# Fitting a minibinder to a helical surface on a folate pathway enzyme

How can a small protein cover a nonpolar patch while accommodating the charges around it? That was the problem posed by this site on 2-amino-4-hydroxy-6-hydroxymethyldihydropteridine diphosphokinase from Desulfovibrionaceae. One target helix presented alanine, glycine, methionine and phenylalanine, with arginines and acidic residues close by. Burying nonpolar surface is generally favorable, whereas taking water away from a charge is costly unless a partner compensates.

All structures and binding effects described here were predicted by computation, not measured.

Target sequence: MHHPNDPGSPPQGEPAHVAGLQPHAATRRGWRPAFVALGSNLGEPARTLERCATALDGLLPGVRVAARSRLWQTAPLGPPGQPWYANMVVRLECAPEVTARALFAALMGLEARLGRNRVMERRWGPRILDVDLLLFGSERSGDPAMTLPHPRMWERAFVLLPLREVAPELVPDERLEGLSFSQSGTIIF

Starting minibinder, 66 residues: EPLTIDDFTEEQKEVVEGFIEAFRKKFEDLTIEDVAIFLHFIPDLPVEEITEEDLITIYEQIKRDL

Modelled complex:
Amino acid sequence: MHHPNDPGSPPQGEPAHVAGLQPHAATRRGWRPAFVALGSNLGEPARTLERCATALDGLLPGVRVAARSRLWQTAPLGPPGQPWYANMVVRLECAPEVTARALFAALMGLEARLGRNRVMERRWGPRILDVDLLLFGSERSGDPAMTLPHPRMWERAFVLLPLREVAPELVPDERLEGLSFSQSGTIIF
Amino acid sequence: EPLTIDDFTEEQKEVVEGFIEAFRKKFEDLTIEDVAIFLHFIPDLPVEEITEEDLITIYEQIKRDL
Repeated sequence: MHHPNDPGSPPQGEPAHVAGLQPHAATRRGWRPAFVALGSNLGEPARTLERCATALDGLLPGVRVAARSRLWQTAPLGPPGQPWYANMVVRLECAPEVTARALFAALMGLEARLGRNRVMERRWGPRILDVDLLLFGSERSGDPAMTLPHPRMWERAFVLLPLREVAPELVPDERLEGLSFSQSGTIIF
Repeated sequence: EPLTIDDFTEEQKEVVEGFIEAFRKKFEDLTIEDVAIFLHFIPDLPVEEITEEDLITIYEQIKRDL
């Protein structure tokens, strides 16, 4: 019988269970959840996000995909003719030795590898791939380069809707009130 | 002589440029460990053959371009 304060046990009184495309992975001793937002509005956004989500599993030793949201598509909000956005959120489980900084560096490397805007492209505009670290366990960082929690995640329907699918306890109904859903998009898959 | 970014293929250089863009302005404290992790994402780069001198040289080039 484990002691109630065992670091590997879920906190008592934990809110609603994770609802997503994959079951929530069991919390292991010292492992921390991380949440990554993926966005794309150039090329084949859905295909790019699927490749990125797949690559997140095993991105570093001790990093595994625990759940991923569905793909959400949003209409462009700017001038006519801009490509549609695809968005999703991925929930990771990170071993104790994985630091937020190491994960962040790996995410930037993956973004560079999968989302490069080829020099010879005649198009200009938004990026092929954006990868943002939203949360890493309960860590707080004021580093402008890696602010945790991500400072604007709570204002963005295209983040909160997919986040709710993999961490409903983080996005209660009150969090969604007042957001504009006229442009929040449609589930693609 | 240590490996430098000038020795990279054009495809590899494009990934380095993408990393610099992602890192620029937001990171004034790029570390050598950041670069060590990033190198695993350069296509066709045999990271197991990268020496410490190579890593330092590449790190200094990237930091200079930030």

In the starting model, the binder's first helix lay against target Met108, Ala112 and Arg113, while its second ran along the target helix from Arg101 toward Arg113. Each trial made one replacement in the parent sequence, meaning the best design up to that point.

## 1. Val15Ser

Val15Ser made the modelled interaction much weaker. In the binder's first helix, Val15 had rested against target Ala112 and Arg113, and the serine variant could not be placed reliably on the target. A small hydroxyl-bearing side chain was probably a poor substitute for valine's branched hydrocarbon, and valine stayed.

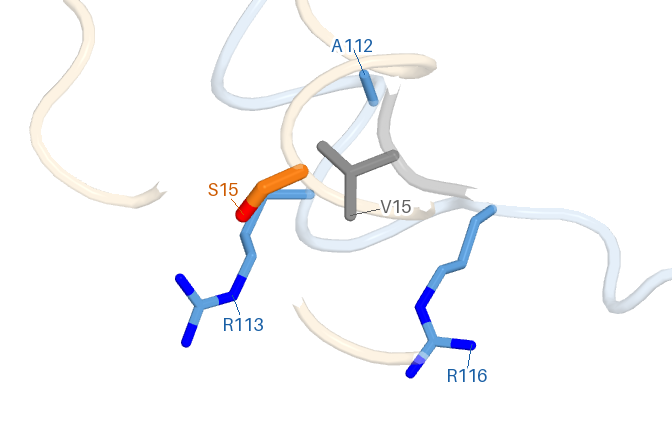
Val15Ser overlaid on the parent's pose, with the old side chain in gray, the new one in orange, and target Ala112, Arg113 and Arg116 in blue. The close-ups each come from a single predicted structure, whose polar contacts are dashed; the discussion ignores those that don't recur across predictions.

## 2. Leu30Ile

Leu30Ile scored far below the parent sequence and was dropped. Binder Leu30, a loop residue, had only grazed target Arg101, yet its isomer left the binding geometry uncertain. So slight a contact did not explain the loss, although branching nearer the backbone may have disturbed the loop.

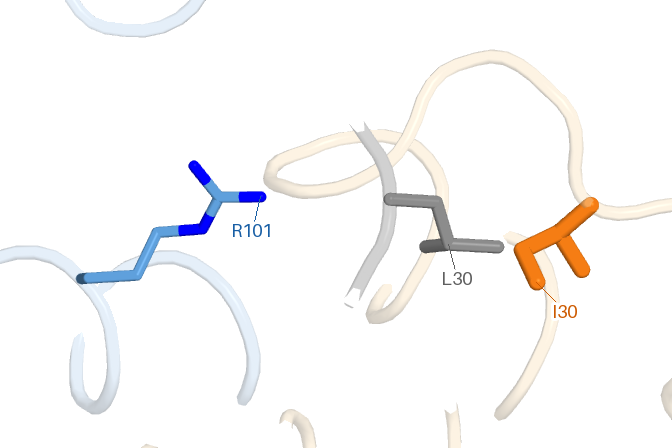
Leu30Ile superimposed on the parent's pose beside target Arg101.

## 3. Glu28Ala

The predicted effect of Glu28Ala was large and positive. In the binder's loop, Glu28 had made no lasting contact with the target, and alanine merely brushed target Ala145. More changed nearby: binder Ala22 met target Met108, binder Phe23 reached target Phe104, and binder Lys25 formed a salt bridge with target Glu111. Meanwhile, binder Phe27 gave up its contacts with target Phe104 and Met108.

Removing a long, charged side chain apparently let this region settle differently against the target, so that the benefit arose mostly at other positions. Glu28Ala was carried forward.

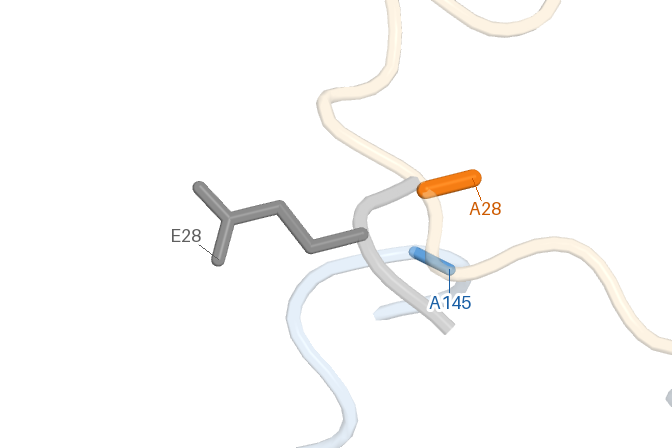
Glu28Ala near target Ala145, with the previous binder laid onto the new pose.

## 4. Asp34Pro

Asp34Pro underperformed the new parent by a wide margin in silico. From the binder's second helix, Asp34 had formed a salt bridge with target Arg101 and touched target Ala105; with proline, no dependable arrangement emerged. Proline lacks both the charge and a backbone amide hydrogen, so it may have harmed the helix as well as the pairing. It was not kept.

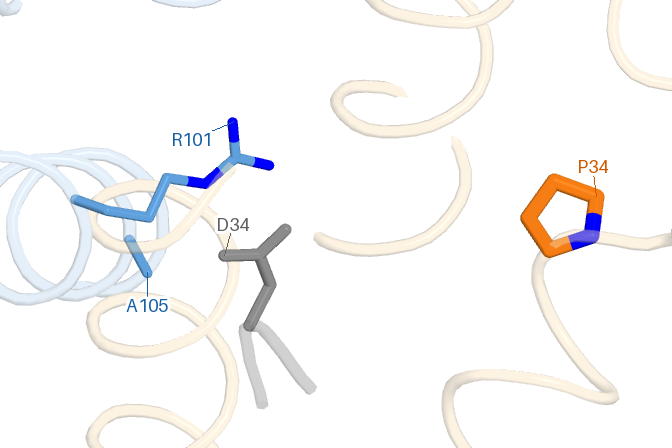
Asp34Pro overlaid on the parent's pose, with target Arg101 and Ala105.

## 5. Phe41Tyr

With Phe41Tyr, the modelled interaction became far weaker. Phe41, in the binder's second helix, had nestled among target Leu59, Ala106, Gly109 and Leu110. Tyrosine preserved those contacts and added a hydrogen bond to the backbone of target Leu59. That bond perhaps failed to repay the cost of stripping water from a hydroxyl in nonpolar surroundings. Phenylalanine remained.

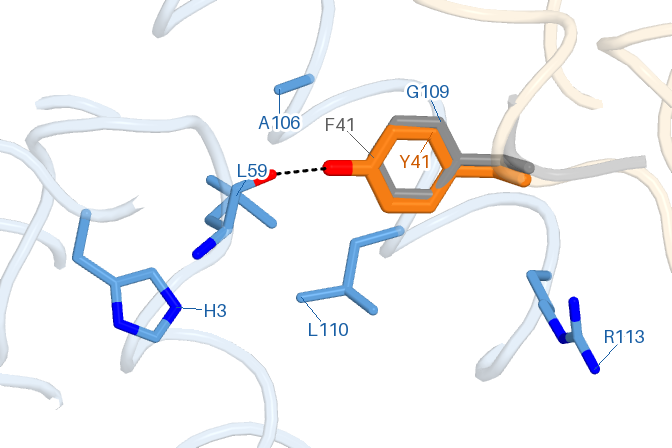
Phe41Tyr among target Leu59, Ala106, Gly109, Leu110 and Arg113.

## 6. Asp34Trp

Asp34Trp scored far below the parent and was discarded. The variant had no trustworthy placement on the target. A neutral indole could not reproduce aspartate's salt bridge with target Arg101, and its bulk was probably hard to accommodate beside target Ala105.

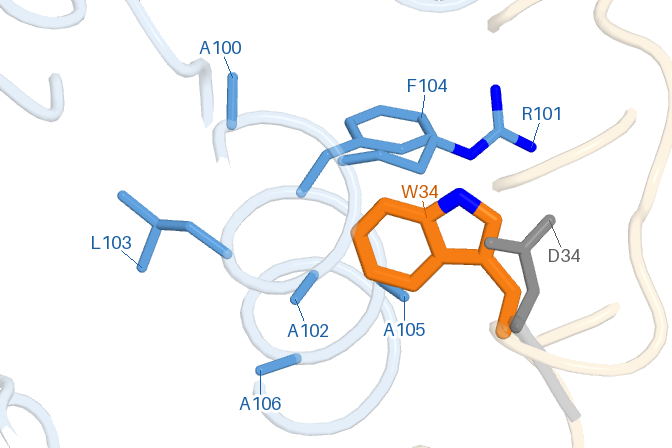
Asp34Trp laid onto the parent's pose, alongside the target segment from Ala100 to Ala106.

## 7. Ala22Gln

Ala22Gln had a strongly negative predicted effect. In the binder's first helix, alanine had lain against target Met108, whereas glutamine leaned on target Glu111. Binder Lys26 gained a hydrogen bond between its backbone and that of target Ala145, but binder Phe23 lost target Phe104, and binder Lys25 lost its salt bridges to target Glu111 and Asp130. The longer side chain seemed to displace useful neighbors, and alanine was retained.

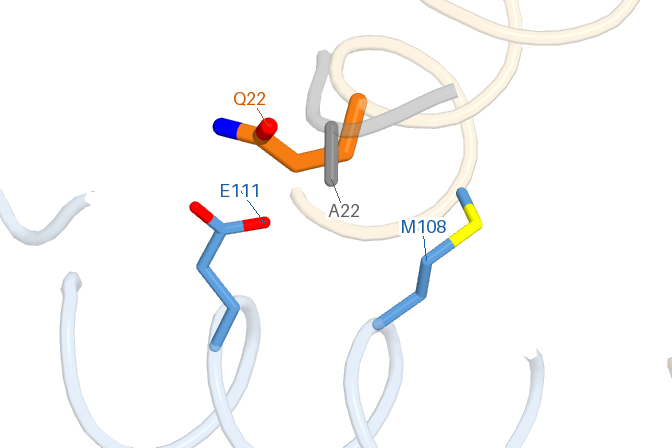
Ala22Gln beside target Met108 and Glu111.

## 8. Pro43Glu

In silico, Pro43Glu greatly underperformed the parent and was set aside. Pro43, in the loop after the binder's second helix, had lightly touched target Arg113. Glutamate found no stable partner, despite that arginine's opposite charge. The contacts explained little, though proline's rigidity may have helped shape the loop.

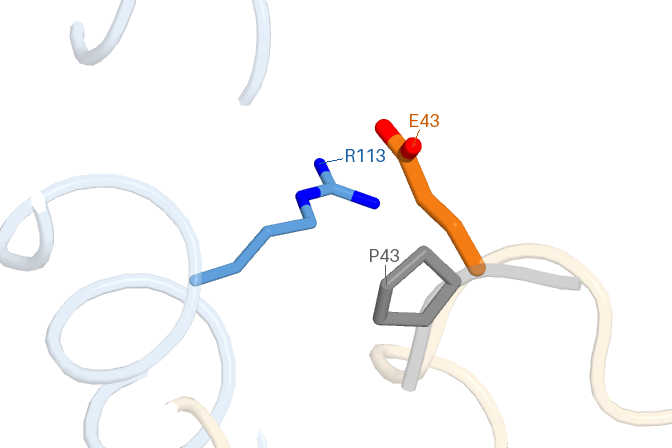
Pro43Glu shown with target Arg113.

## 9. Ala22Trp

The modelled interaction weakened sharply with Ala22Trp. Tryptophan kept alanine's contact with target Met108 and also reached target Phe104. Along the same helix, however, binder Val15, Phe19 and Phe23 lost their respective contacts with target Arg113, Met108 and Phe104. Together with the glutamine result, this suggested that a small residue here allowed the helix to approach closely. The parent was unchanged.

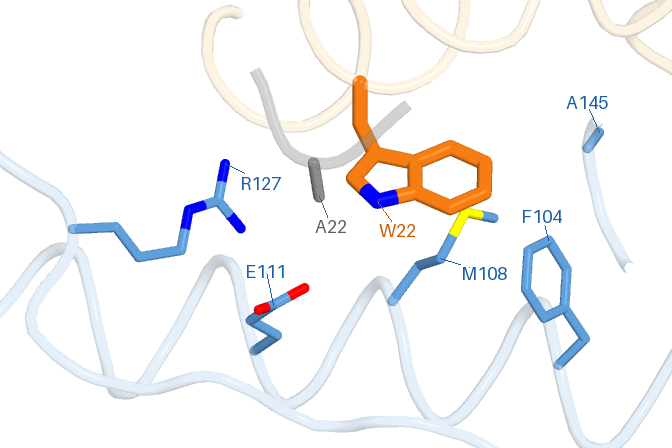
Ala22Trp with target Phe104, Met108, Glu111, Arg127 and Ala145.

## 10. Asp34Tyr

For Asp34Tyr, the predicted effect was large and negative. Aspartate's pairing with target Arg101 was removed, and the model gave no reliable binding geometry. Proline, tryptophan and tyrosine all changed shape as well as charge, so the two causes could not be separated, but all pointed toward a preference for the compact, acidic residue, which stayed.

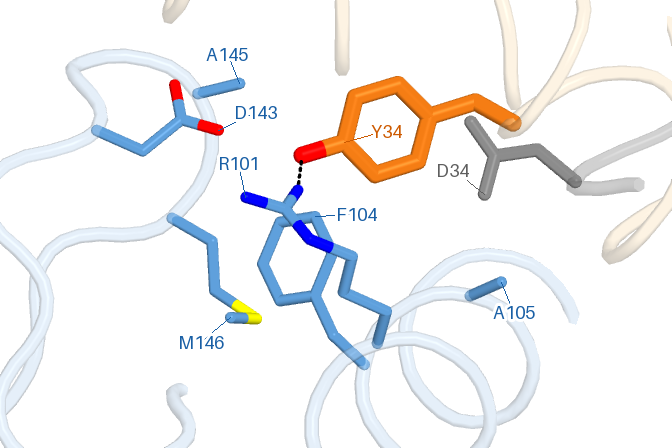
Asp34Tyr with target residues including Arg101, Phe104 and Ala105.

## 11. Ile37Met

Ile37Met scored far below the parent sequence and was not adopted. Ile37, in the binder's second helix, had covered target Ala102, Ala105 and Ala106, while the methionine variant could not be positioned with confidence. A stiff, branched side chain plausibly suited this low-lying alanine surface better than a long, flexible one.

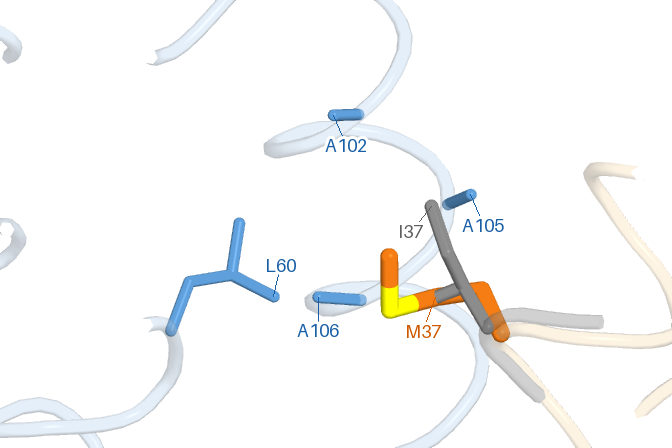
Ile37Met with target Leu60, Ala102, Ala105 and Ala106.

## 12. Phe41Met

Phe41Met left the modelled interaction much weaker. Methionine still touched target Leu59 but lost the ring's contacts with target Ala106, Gly109 and Leu110. The binder also shifted, and its Val15 parted from target Ala112. Nonpolar character alone seemed insufficient, since a flat ring can cover the helix surface exposed by glycine in a way that a thin chain cannot. The replacement was rejected.

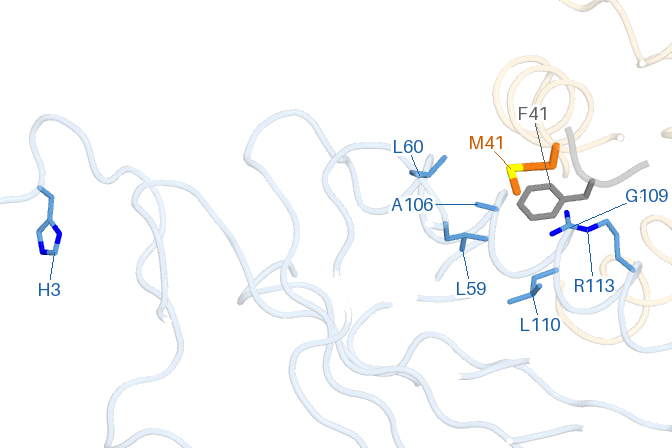
Phe41Met with target residues including Leu59, Ala106, Gly109 and Leu110.

## 13. Lys25Arg

Lys25Arg outperformed the parent in silico. Lys25, in the binder's first helix, had formed salt bridges with target Glu111 and Asp130. Arginine kept only the Glu111 bridge and lay against target Arg127, bringing like charges close together.

Flat guanidinium groups can stack despite their repulsion, especially with an acidic residue nearby, and such packing may have outweighed the lost bridge. Lys25Arg joined Glu28Ala in the parent sequence.

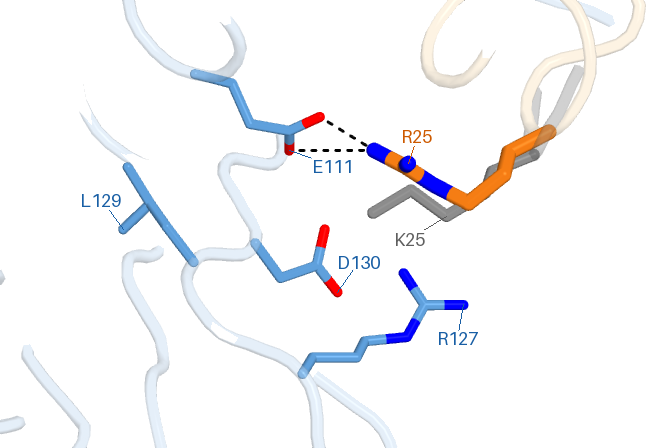
Lys25Arg with target Glu111, Arg127, Leu129 and Asp130.

## 14. Leu30Glu

Leu30Glu scored below the updated parent. Like leucine, glutamate only skimmed target Arg101, forming no salt bridge. Elsewhere, binder Lys26 lost its packing against target Met108 and its salt bridge with target Asp132, and binder Phe41 lost a backbone hydrogen bond to target Arg113. The loop residue thus appeared to influence how other parts of the binder were seated. Leucine was kept.

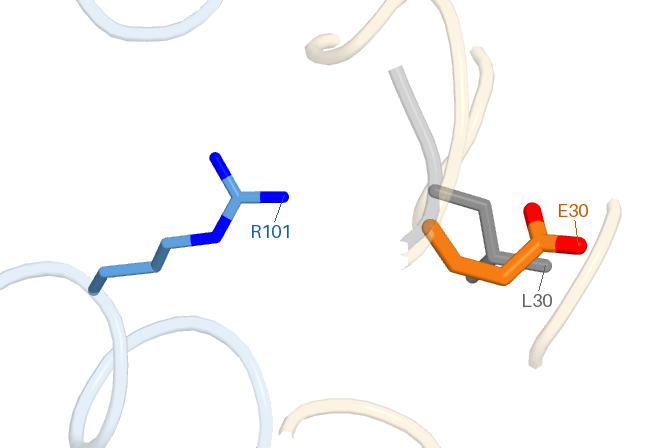
Leu30Glu beside target Arg101.

## 15. Ile37Met

Ile37Met, now made in the parent carrying Arg25, had a strongly negative predicted effect and was dropped. This time the contacts could be read: methionine retained target Ala105 and Ala106 but exchanged target Ala102 for Leu60, while binder Ala22 lost target Met108. The result supported the inference that isoleucine's shape mattered more than extra reach.

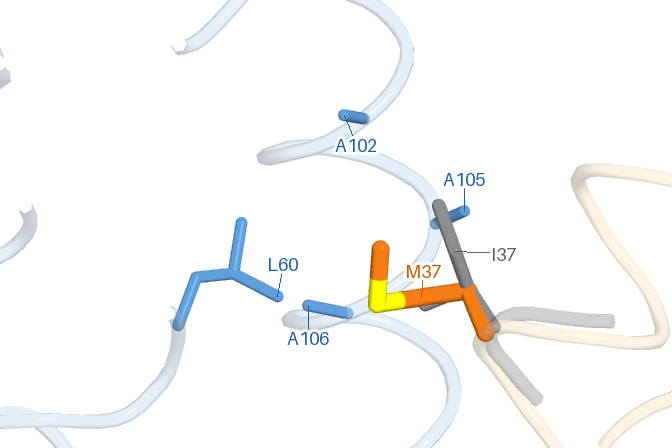
Ile37Met alongside target Leu60, Ala102, Ala105 and Ala106.

## 16. Phe41Ala

Phe41Ala underperformed heavily in silico. Phenylalanine had contacted target Leu59, Ala106, Gly109 and Leu110, with a backbone hydrogen bond to target Arg113. Cutting it back to a methyl group left no convincing placement for the binder, consistent with the ring serving as an anchor. The parent kept Phe41.

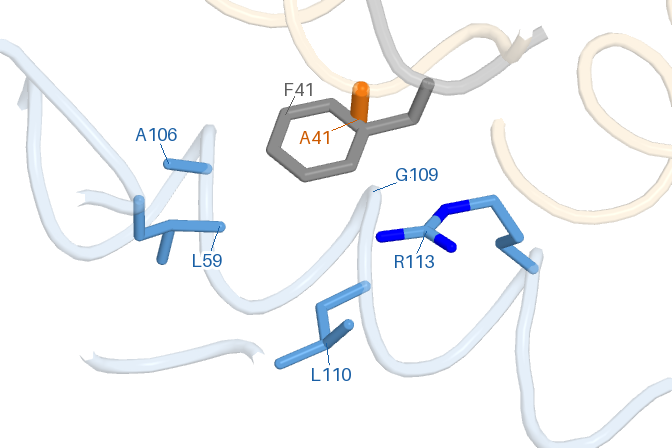
Phe41Ala overlaid on the parent's pose, with target Leu59, Ala106, Gly109, Leu110 and Arg113.

## 17. Ala28Arg

The modelled interaction grew far weaker with Ala28Arg. In this parent, the loop alanine had rested on target Phe104, but arginine held no steady contact. Binder Arg25 gained a salt bridge with target Asp130, while binder Ala22 lost target Met108. Glutamate and arginine both fared poorly at position 28, suggesting that a long side chain of either charge interfered with a close fit. Alanine stayed.

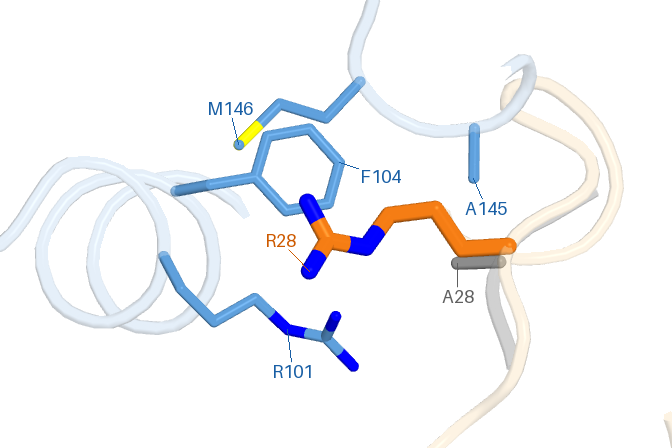
Ala28Arg with target Arg101, Phe104, Ala145 and Met146.

## 18. Leu30Arg

Leu30Arg scored far below the parent and was not carried forward. Leucine's faint contact with target Arg101 disappeared, although binder Ala28 gained contact with target Ala145. Repulsion from Arg101 may have contributed, but it could not account for the isoleucine and glutamate results. A role for leucine in supporting the binder's own loop would fit all three, though the interface contacts did not establish it.

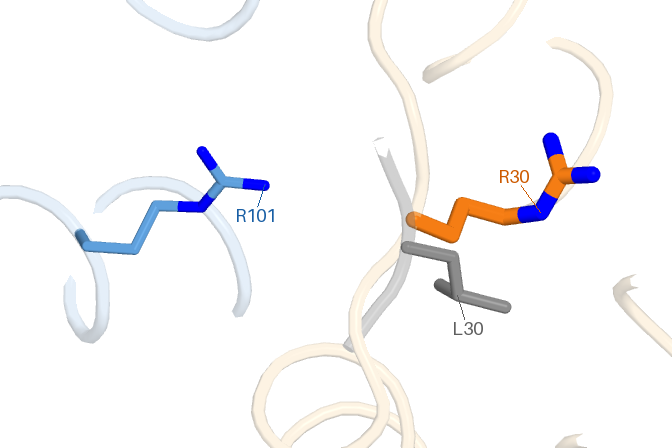
Leu30Arg shown with target Arg101.

## What this target wanted from a binder

The best design combined Lys25Arg/Glu28Ala. It scored far above the starting sequence, and its interface was predicted with confidence.

Final sequence: EPLTIDDFTEEQKEVVEGFIEAFRRKFADLTIEDVAIFLHFIPDLPVEEITEEDLITIYEQIKRDL

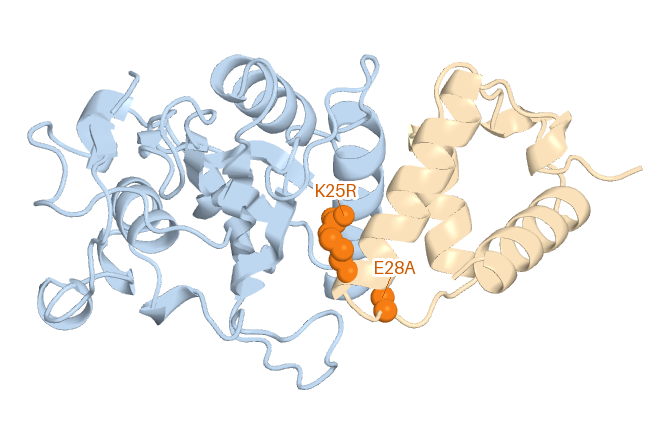
The final complex, with the target in pale blue, the binder in pale orange, and the side chains changed by Lys25Arg/Glu28Ala as orange spheres.

At the center of the site, the predictions favored nonpolar side chains of particular shapes. These were a plain phenyl ring at binder position 41 over target Gly109 and its neighbors, isoleucine at 37 on the target's alanine patch, and valine at 15 against target Ala112 and Arg113. Near target Met108 and Phe104, they favored small alanines at binder positions 22 and 28. Binder Phe19, Phe23 and Phe38 added packing but were never varied.

Around the edge, the predictions favored binder Asp34 opposite target Arg101, and binder Arg25 against target Glu111 and Arg127. Binder Glu11 and Lys26 supplied untested salt bridges to target Arg116 and Asp132, respectively. In the binder's loops, Leu30 and Pro43 were preferred despite their modest contact with the target.

The changes to avoid, according to these models, were polar groups at the nonpolar anchors, methionine in place of a ring or branched side chain, long residues at binder positions 22 and 28, and proline or large aromatics at 34. A replacement that added a contact was favored only when it suited the rest of the interface too.